# Mutating a nanobody against UPF0122 protein DXA10_02480

The target is UPF0122 protein DXA10_02480, from Bacillota.

Target sequence: MAKDLNVTILLDVYGQLLTEKQRNAIDMYYNEDLSLSEIADVIEISRQGVRESIKQGEKHLTNYEEKLGIVERFHNISSKLEKLNALLENTDFDGKDEFYGLIDEISKEI

Starting nanobody, numbered sequentially: QVQLQESGGGLVQAGGSLRLSCAASGSIFFFDQMGWYRQAPGKQREFVAISWFGITRYAGSVKGRFTISRDNAKNTVYLQMNSLEPEDTAVYYCNVYKSGREYWGQGTQVTVSA

Modelled complex:
Amino acid sequence: MAKDLNVTILLDVYGQLLTEKQRNAIDMYYNEDLSLSEIADVIEISRQGVRESIKQGEKHLTNYEEKLGIVERFHNISSKLEKLNALLENTDFDGKDEFYGLIDEISKEI
Amino acid sequence: QVQLQESGGGLVQAGGSLRLSCAASGSIFFFDQMGWYRQAPGKQREFVAISWFGITRYAGSVKGRFTISRDNAKNTVYLQMNSLEPEDTAVYYCNVYKSGREYWGQGTQVTVSA
């Protein structure tokens, strides 16, 4: 479970549950690769405040996944759709394209 | 936000090969779709290939000749195009579907001469 979870995936899935400061600080640090000093200048707080915002935001993101398990559920659903796709590849029948279409549509719900 | 940049297009003889690349500026994860579409002059944009998790899917007209692959560590998707035909001439667009939104690149021209 946790081995596929890094901060950027958790931010993508749960980031709207963070405060704007926490979300922006984590995004700038991990996705934009800004230093703590650069982030501090943008957000207009101390470097220590940026560090604390990132730490608290990371703790919230980890807790959300522990309680909600959405990233793990995405992986499990994706694995099941991969199995279904493989079974369809081994079967000939009319209407097969409709099943592929449904697999593709379900994948977009994730 | 995701920005996409295609490369690798050009002019090639019929029967030849090209490899297209598309680099995404944002993070692309295992549950996000990456793919290729193309548009010939005067025609509608059409599906070419998609890669998602462990699934690849191709338009019938390119199956067996084109191969999609992706490198998630580099946020990059590739299209290996073999046995090219003049009918493959088009602008090829990279596409990403992520969190309910579609993202498109600017396109790269592929021209296959007889």
């Amino acid at each position: 479970m946790a081995k596929d979870l890094n901060v950027t995936i958790l931010l993508d899935v749960y980031g709207q549950l963070l405060t704007e400061k926490q979300r922006n600080a984590i995004d700038m640090y991990y996705n934009e690769d800004l230093s703590l000093s650069e982030i501090a200048d943008v957000i207009e707080i101390s470097r220590q405040g940026v560090r604390e915002s990132i730490k608290q935001g990371e703790k919230h993101l980890t807790n959300y996944e522990e309680k909600l398990g959405i990233v793990e559920r995405f992986h499990n659903i994706s694995s099941k759709l991969e199995k279904l796709n493989a079974l369809l590849e081994n079967t000939d029948f009319d209407g097969k394209d409709e099943f592929y279409g449904l697999i593709d549509e379900i994948s977009k719900e994730i | 936000q995701v920005q996409l940049q295609e490369s690798g297009g050009g002019l090639v003889q019929a029967g030849g090969s090209l490899r297209l690349s598309c680099a995404a500026s944002g993070s692309i994860f295992f549950f996000d779709q990456m793919g290729w579409y193309r548009q010939a002059p005067g025609k509608q944009r059409e599906f070419v290939a998609i890669s998602w998790f462990g699934i690849t899917r191709y338009a019938g007209s390119v199956k067996g000749r084109f191969t999609i692959s992706r490198d998630n560590a580099k946020n990059t998707v590739y299209l290996q195009m073999n046995s090219l035909e003049p009918e493959d001439t088009a602008v090829y667009y990279c596409n990403v579907y992520k969190s309910g939104r579609e993202y498109w690149g600017q396109g790269t021209q592929v021209t296959v001469s007889a």

All structures and outcomes here are computed predictions, not laboratory measurements.

## Phenylalanine 53 to methionine

The binder's Phe53, in CDR2, rests against target His75, Ser78, Ser79 and Glu82. What is the predicted effect of methionine on binding?

Positive, and this mutant becomes the incumbent. Met53 lies against target Phe74, Ser78, Leu81 and Ile110, with a backbone hydrogen bond to Ser78. Its flexible chain probably settles more easily among these largely hydrophobic neighbors.

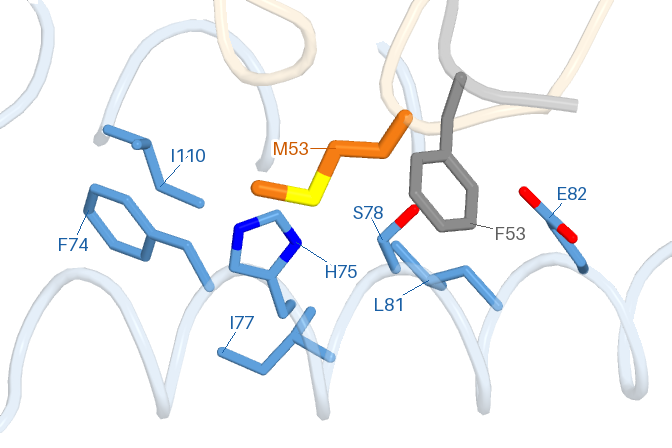
Phenylalanine 53 (gray) to methionine (orange), with target residues including Phe74, Ser78 and Leu81 in blue. Here and below, any dashes link polar atoms that lie close in one sampled model; only those that persist from model to model count as bonds in the text.

## Phenylalanine 29 to tryptophan

In CDR1, the binder's Phe29 contacts target Thr8, Ile9 and Asp12. Does tryptophan damage the interface?

Yes, predicted binding suffers badly, and the incumbent stays. No reliable pose emerges, perhaps because the double ring is too large for this site.

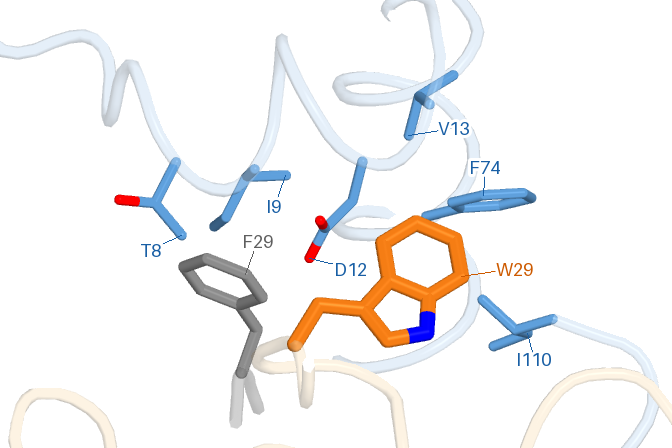
Phenylalanine 29 to tryptophan, near target Thr8, Ile9 and Asp12.

## Glutamine 33 to asparagine

The binder's Gln33, in CDR1, hydrogen-bonds to target Asp104 and Ser107. Does asparagine compromise recognition?

Yes, modelled recognition is severely compromised, so the mutant is dropped. Its placement on the target is uncertain. Asparagine keeps the amide but is one carbon shorter, and may fail to reach these partners.

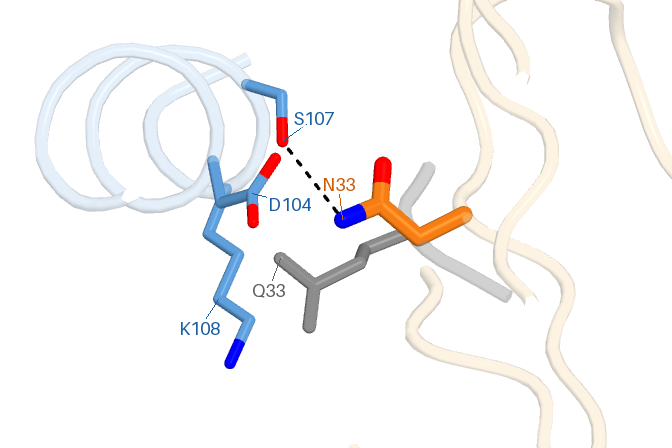
Glutamine 33 to asparagine, near target Asp104 and Ser107.

## Isoleucine 55 to phenylalanine

The binder's Ile55, in CDR2, touches target Leu81 and Asn85. Relative to the incumbent, is the phenylalanine mutant a tighter or a looser binder?

Much looser, by prediction, and isoleucine stays. No convincing complex forms in the model; a broad, rigid ring may not fit where the compact aliphatic chain does.

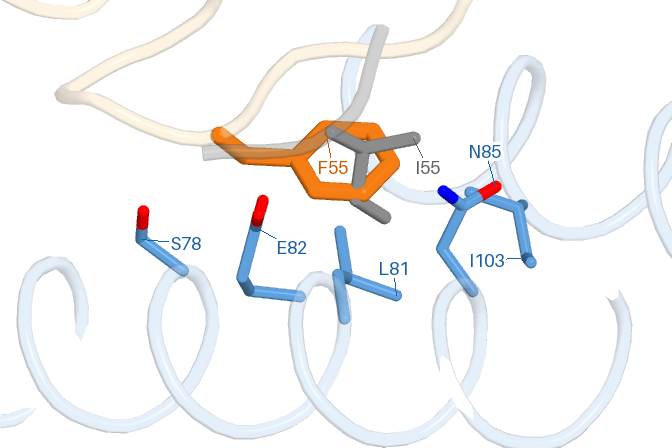
Isoleucine 55 to phenylalanine, near target Leu81 and Asn85.

## Glycine 54 to tyrosine

The binder's Gly54, in CDR2, only grazes target Ser78 and Glu82. What is the effect of tyrosine on binding?

Strongly negative in the prediction, so glycine remains. The mutant has no dependable pose. The loop may need glycine's backbone freedom, or lack room for a large side chain.

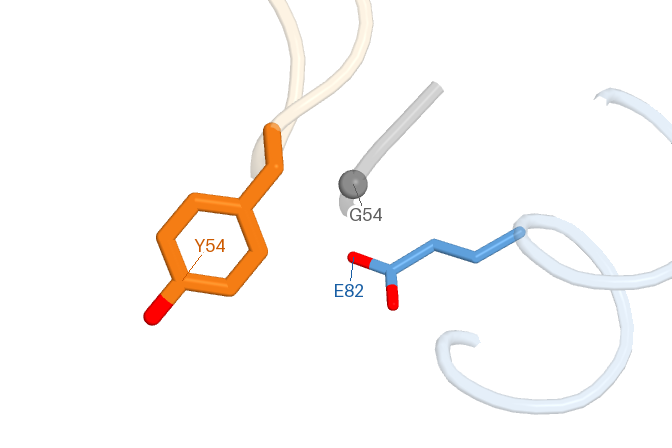
Glycine 54 to tyrosine, near target Glu82.

## Glutamine 33 to lysine and threonine 56 to lysine

The binder's Gln33 hydrogen-bonds to target Asp104 and Ser107, while its Thr56, in CDR2, makes no lasting contact. Do lysines at both positions damage the interface?

No, they are predicted to benefit binding, and this mutant becomes the incumbent. Lys33 forms a salt bridge with target Asp104, despite the like charge of target Lys108 nearby, and Lys56 brushes target Asn85. The bridge is a plausible reason, but neither mutation is tested alone.

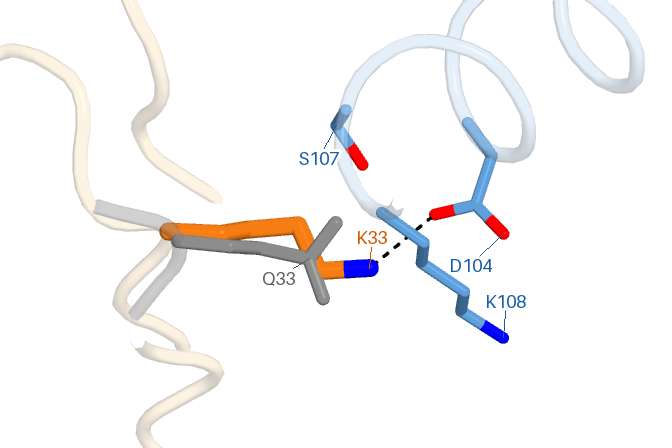
Glutamine 33 to lysine, near target Asp104, Ser107 and Lys108.

## Phenylalanine 29 to tyrosine

The binder's Phe29 still sits against target Thr8, Ile9 and Asp12. Does tyrosine compromise recognition?

Yes, predicted recognition falls sharply, and the incumbent stands. A single added hydroxyl leaves the pose unresolved. Together with the tryptophan result, this suggests a snug site with little tolerance for extra bulk or polarity.

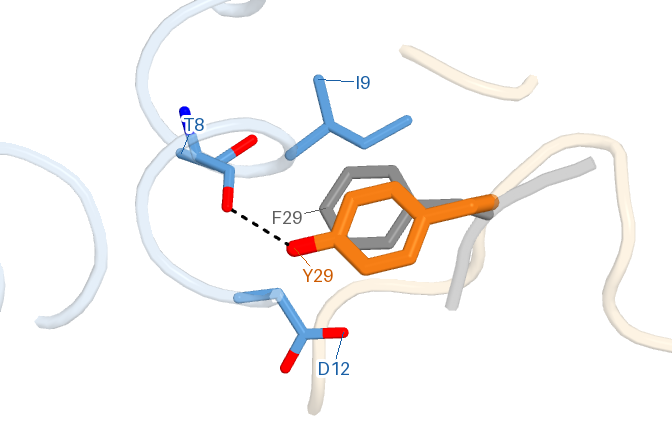
Phenylalanine 29 to tyrosine, near target Thr8, Ile9 and Asp12.

## Methionine 53 to phenylalanine

The binder's Met53 contacts target Phe74, Ser78, Leu81 and Ile110, with a backbone hydrogen bond to Ser78. Does restoring phenylalanine give a tighter or a looser binder?

Looser, as computed, so methionine is kept. The ring touches the same residues plus target Ile77, but the hydrogen bond disappears. Fitting the rigid ring may shift the backbone, at a cost the added packing does not repay.

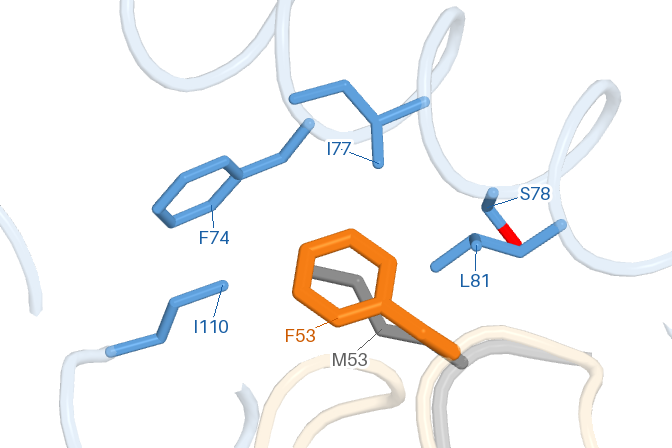
Methionine 53 to phenylalanine, near target Phe74, Ile77 and Ser78.

## Methionine 53 to tyrosine and lysine 56 to asparagine

The binder's Met53 occupies the patch around target Phe74 and Leu81, and its Lys56 skims target Asn85. What is the effect of tyrosine and asparagine, respectively, on binding?

Neutral, by prediction, and the incumbent is retained. Tyr53 lies against target Ser78, Ser79 and Glu82 and hydrogen-bonds to the His75 backbone, while the binder's Asn56 has no stable partner. The new polar contact may offset lost hydrophobic packing, though the two mutations cannot be separated.

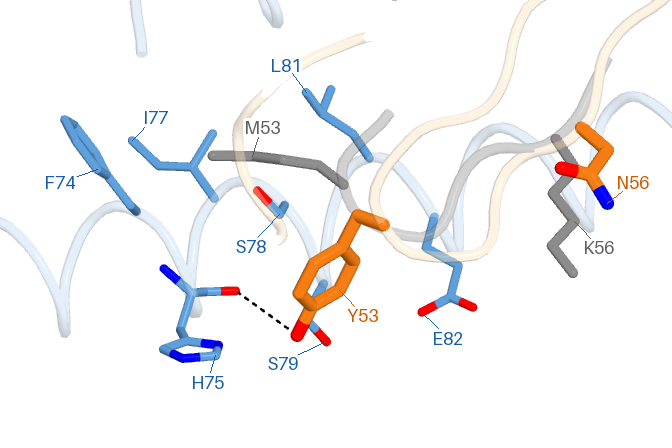
Methionine 53 to tyrosine and lysine 56 to asparagine, with target His75, Ser78 and Glu82.

## Serine 27 to threonine

The binder's Ser27, in CDR1, hydrogen-bonds to target Asn31. Does threonine damage the interface?

Yes, binding is expected to suffer greatly, so serine stays. The mutant cannot be placed reliably. Threonine keeps the hydroxyl, so the trouble may be its branching next to the backbone, which could distort the loop.

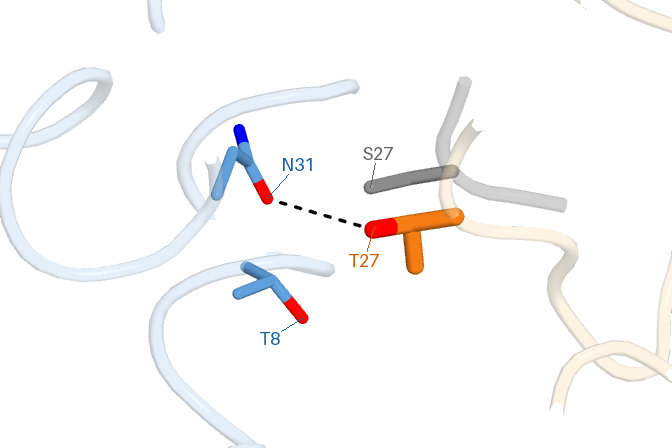
Serine 27 to threonine, near target Thr8 and Asn31.

## Glycine 54 to arginine

The binder's Gly54 lies just within reach of target Ser78 and Glu82. Does arginine compromise recognition?

Yes, severely in the model, and the mutant is discarded. Arginine could in principle pair with Glu82, yet no trustworthy pose appears. As with tyrosine, crowding or lost backbone freedom is the likely cause.

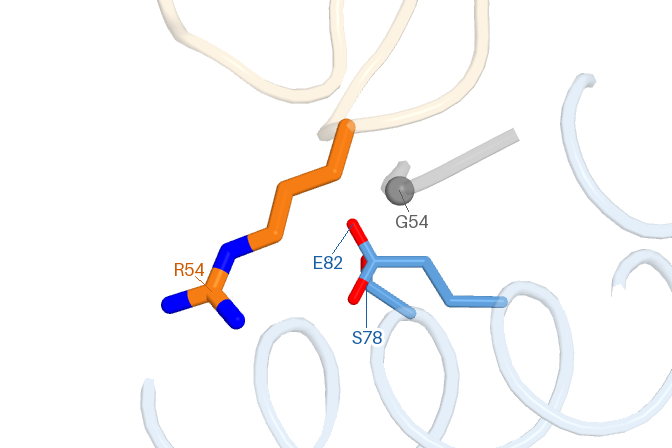
Glycine 54 to arginine, near target Ser78 and Glu82.

## Arginine 57 to glycine

The binder's Arg57, in CDR2, leans on target Tyr100. Is the glycine mutant tighter or looser than the incumbent?

Tighter, by prediction, and it becomes the incumbent. Gly57 hardly touches Tyr100, but the binder's Ile50 and framework Phe47 now meet that ring, and its Lys33 gains contact with target Ser107. Removing the long side chain probably lets these surfaces approach, outweighing the loss of Ser27's hydrogen bond and Met53's contact with target Leu81.

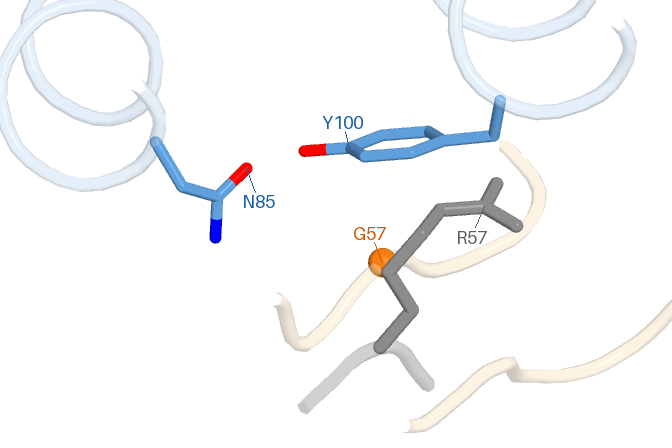
Arginine 57 to glycine, near target Asn85 and Tyr100.

## Phenylalanine 29 to aspartate and isoleucine 55 to valine

The binder's Phe29 covers target Thr8, Ile9 and Asp12, and its Ile55 now meets target Leu81, Asn85, Tyr100 and Ile103. What is the effect of aspartate and valine, respectively, on binding?

Strongly negative, as modelled, and neither is kept. Asp29 packs only against target Ile9 and brings a negative charge near Asp12, while the binder's shorter Val55 loses target Ile103. Repulsion and thinner packing may both contribute.

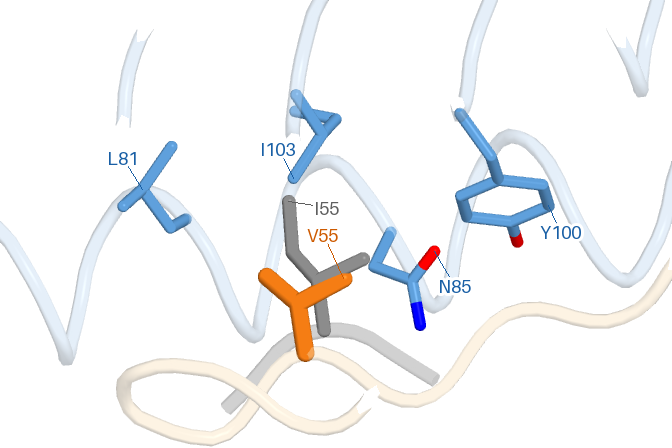
Isoleucine 55 to valine, near target Leu81, Tyr100 and Ile103.

## Tyrosine 97 to lysine

In CDR3, the binder's Tyr97 rests against target Lys108. Does lysine damage the interface?

Yes, predicted binding suffers heavily, so tyrosine remains. There is no credible pose to inspect, but replacing a ring with a positive charge beside Lys108 probably trades packing for repulsion.

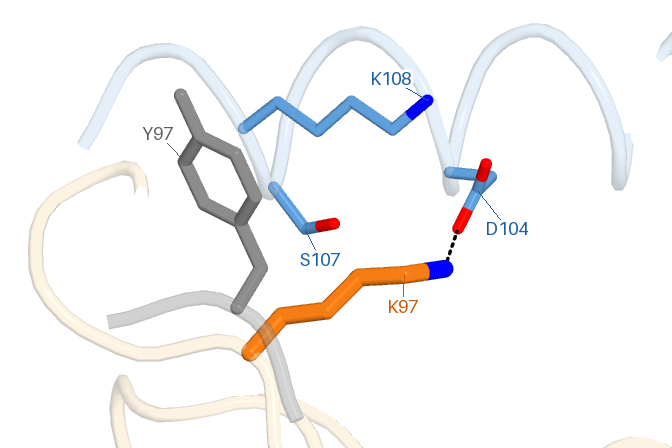
Tyrosine 97 to lysine, near target Asp104 and Lys108.

## Serine 27 to asparagine

The binder's Ser27 now only brushes target Asn31. Does asparagine compromise recognition?

No, predicted recognition is essentially unaffected, and the incumbent stays. Asn27 hydrogen-bonds to target Asn31, apparently for little gain, perhaps because water satisfies these groups equally well.

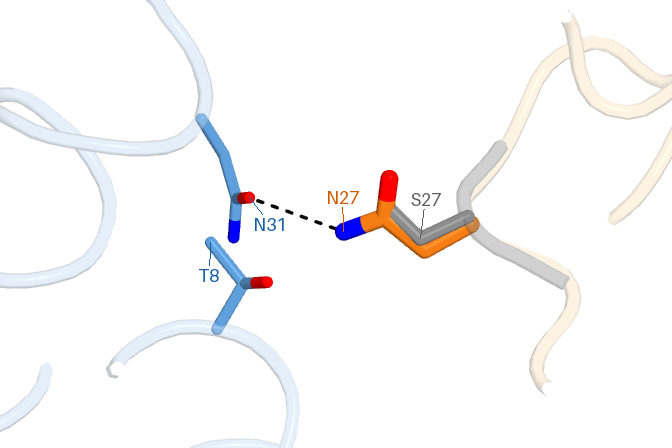
Serine 27 to asparagine, near target Thr8 and Asn31.

## Phenylalanine 31 to leucine and tyrosine 97 to phenylalanine

The binder's Phe31, in CDR1, spans target Ile9, Asp12, Val13 and Phe74, while its Tyr97 touches target Lys108. With leucine and phenylalanine, respectively, is binding tighter or looser?

Looser, by prediction, and the mutant is set aside. Leu31 loses target Asp12 and Val13, whereas Phe97 keeps its contact with target Lys108. New contacts elsewhere, including a salt bridge from binder Lys63 to target Asp92, do not compensate. Leucine's smaller surface may be responsible, though the missing tyrosine hydroxyl could also matter.

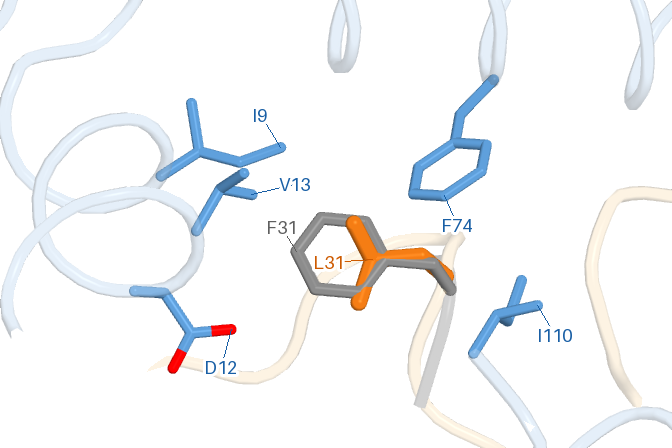
Phenylalanine 31 to leucine, near target Ile9, Asp12, Val13 and Phe74.

## Lysine 56 to arginine

The binder's Lys56 now makes a backbone hydrogen bond to target Asn85. What is arginine's predicted effect on binding?

Neutral, so lysine stays. Arg56 preserves both the charge and the backbone bond, which probably explains the tolerance. Nearby, the binder's Met53 regains target Leu81 but loses its hydrogen bond to Ser78.

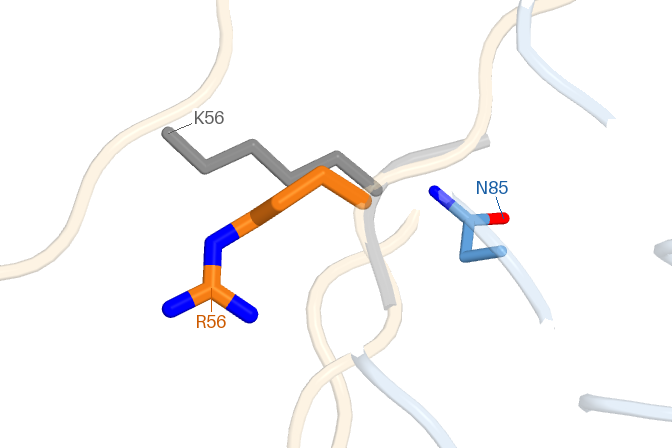
Lysine 56 to arginine, near target Asn85.

## Isoleucine 55 to asparagine and glycine 57 to aspartate

The binder's Ile55 nestles among target Leu81, Asn85, Tyr100 and Ile103, and its Gly57 grazes target Tyr100. Do asparagine and aspartate, respectively, damage the interface?

Yes, computed binding suffers greatly, and the incumbent holds. No well-defined pose results. Both mutations bring polar groups to a largely hydrophobic patch, where shedding water is probably costly; either or both could be responsible.

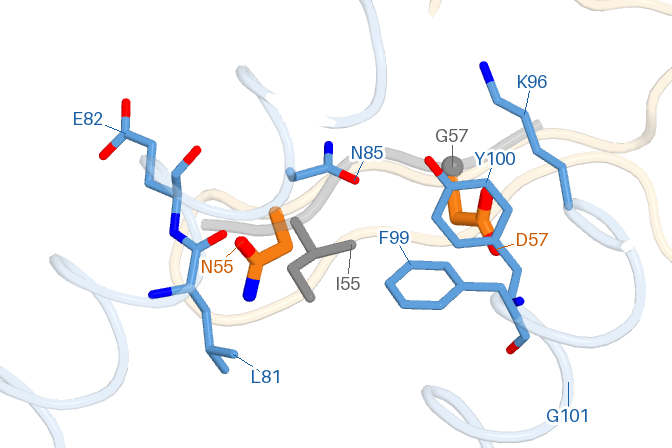
Isoleucine 55 to asparagine and glycine 57 to aspartate, overlaid on the incumbent's pose near target Leu81, Asn85 and Tyr100.

## Tryptophan 52 to glutamate

The binder's Trp52, in CDR2, contacts target Leu81, Ile103, Ile106, Ser107 and Ile110. Does glutamate compromise recognition?

Yes, predicted recognition deteriorates drastically, and tryptophan is kept. The mutant finds no secure placement, probably because a smaller, charged side chain cannot replace a broad ring among leucine and isoleucines.

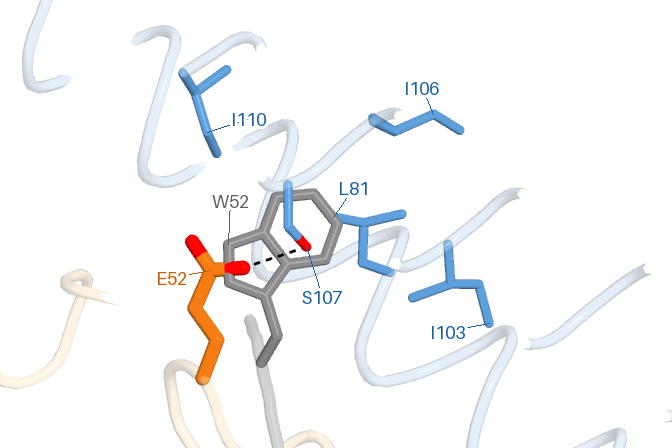
Tryptophan 52 to glutamate, near target Leu81, Ile103, Ile106 and Ile110.

## What this target wants from a binder

The best design carries phenylalanine 53 to methionine, glutamine 33 to lysine, threonine 56 to lysine and arginine 57 to glycine. It is predicted to bind far better than the starting nanobody.

Final sequence: QVQLQESGGGLVQAGGSLRLSCAASGSIFFFDKMGWYRQAPGKQREFVAISWMGIKGYAGSVKGRFTISRDNAKNTVYLQMNSLEPEDTAVYYCNVYKSGREYWGQGTQVTVSA

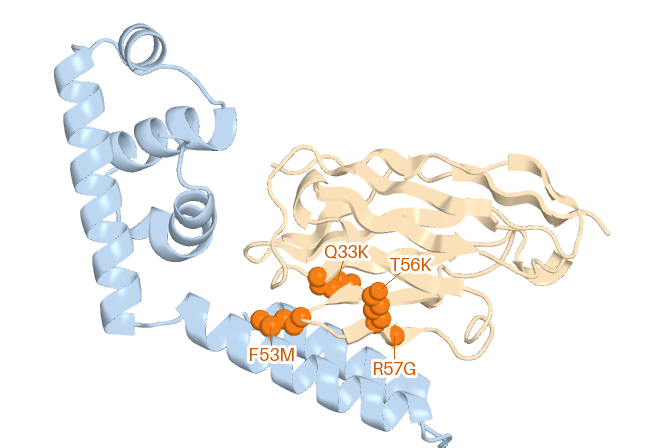
The final complex, with the target pale blue, the binder pale orange and the mutated side chains as orange spheres.

The predictions favor closely fitted hydrophobic side chains against the target's helices. In the binder's CDR1, phenylalanines 29, 30 and 31 cover the surface around target Ile9 and Phe74. In CDR2, Trp52 and Ile55 engage target Leu81 and Ile103, and methionine is preferred to phenylalanine at 53. Glycine is favored at 54 and at 57, where it appears to let binder Phe47 and Ile50 reach target Tyr100.

Around this core, the modelled interface pairs opposite charges: binder Lys33, Lys98 and Glu102 meet target Asp104, Asp12 and Lys108, respectively. The binder's Tyr97 also lays its ring against that target lysine. Binder position 56 accepts lysine or arginine, and 27 accepts serine or asparagine.

The predictions disfavor replacing the binder's Phe29, even with another aromatic, and disfavor large side chains at 54, phenylalanine at 55, threonine at 27, asparagine at 33 and lysine at 97. They also argue against acidic or strongly polar residues in the hydrophobic contacts of CDR2, most clearly at 52.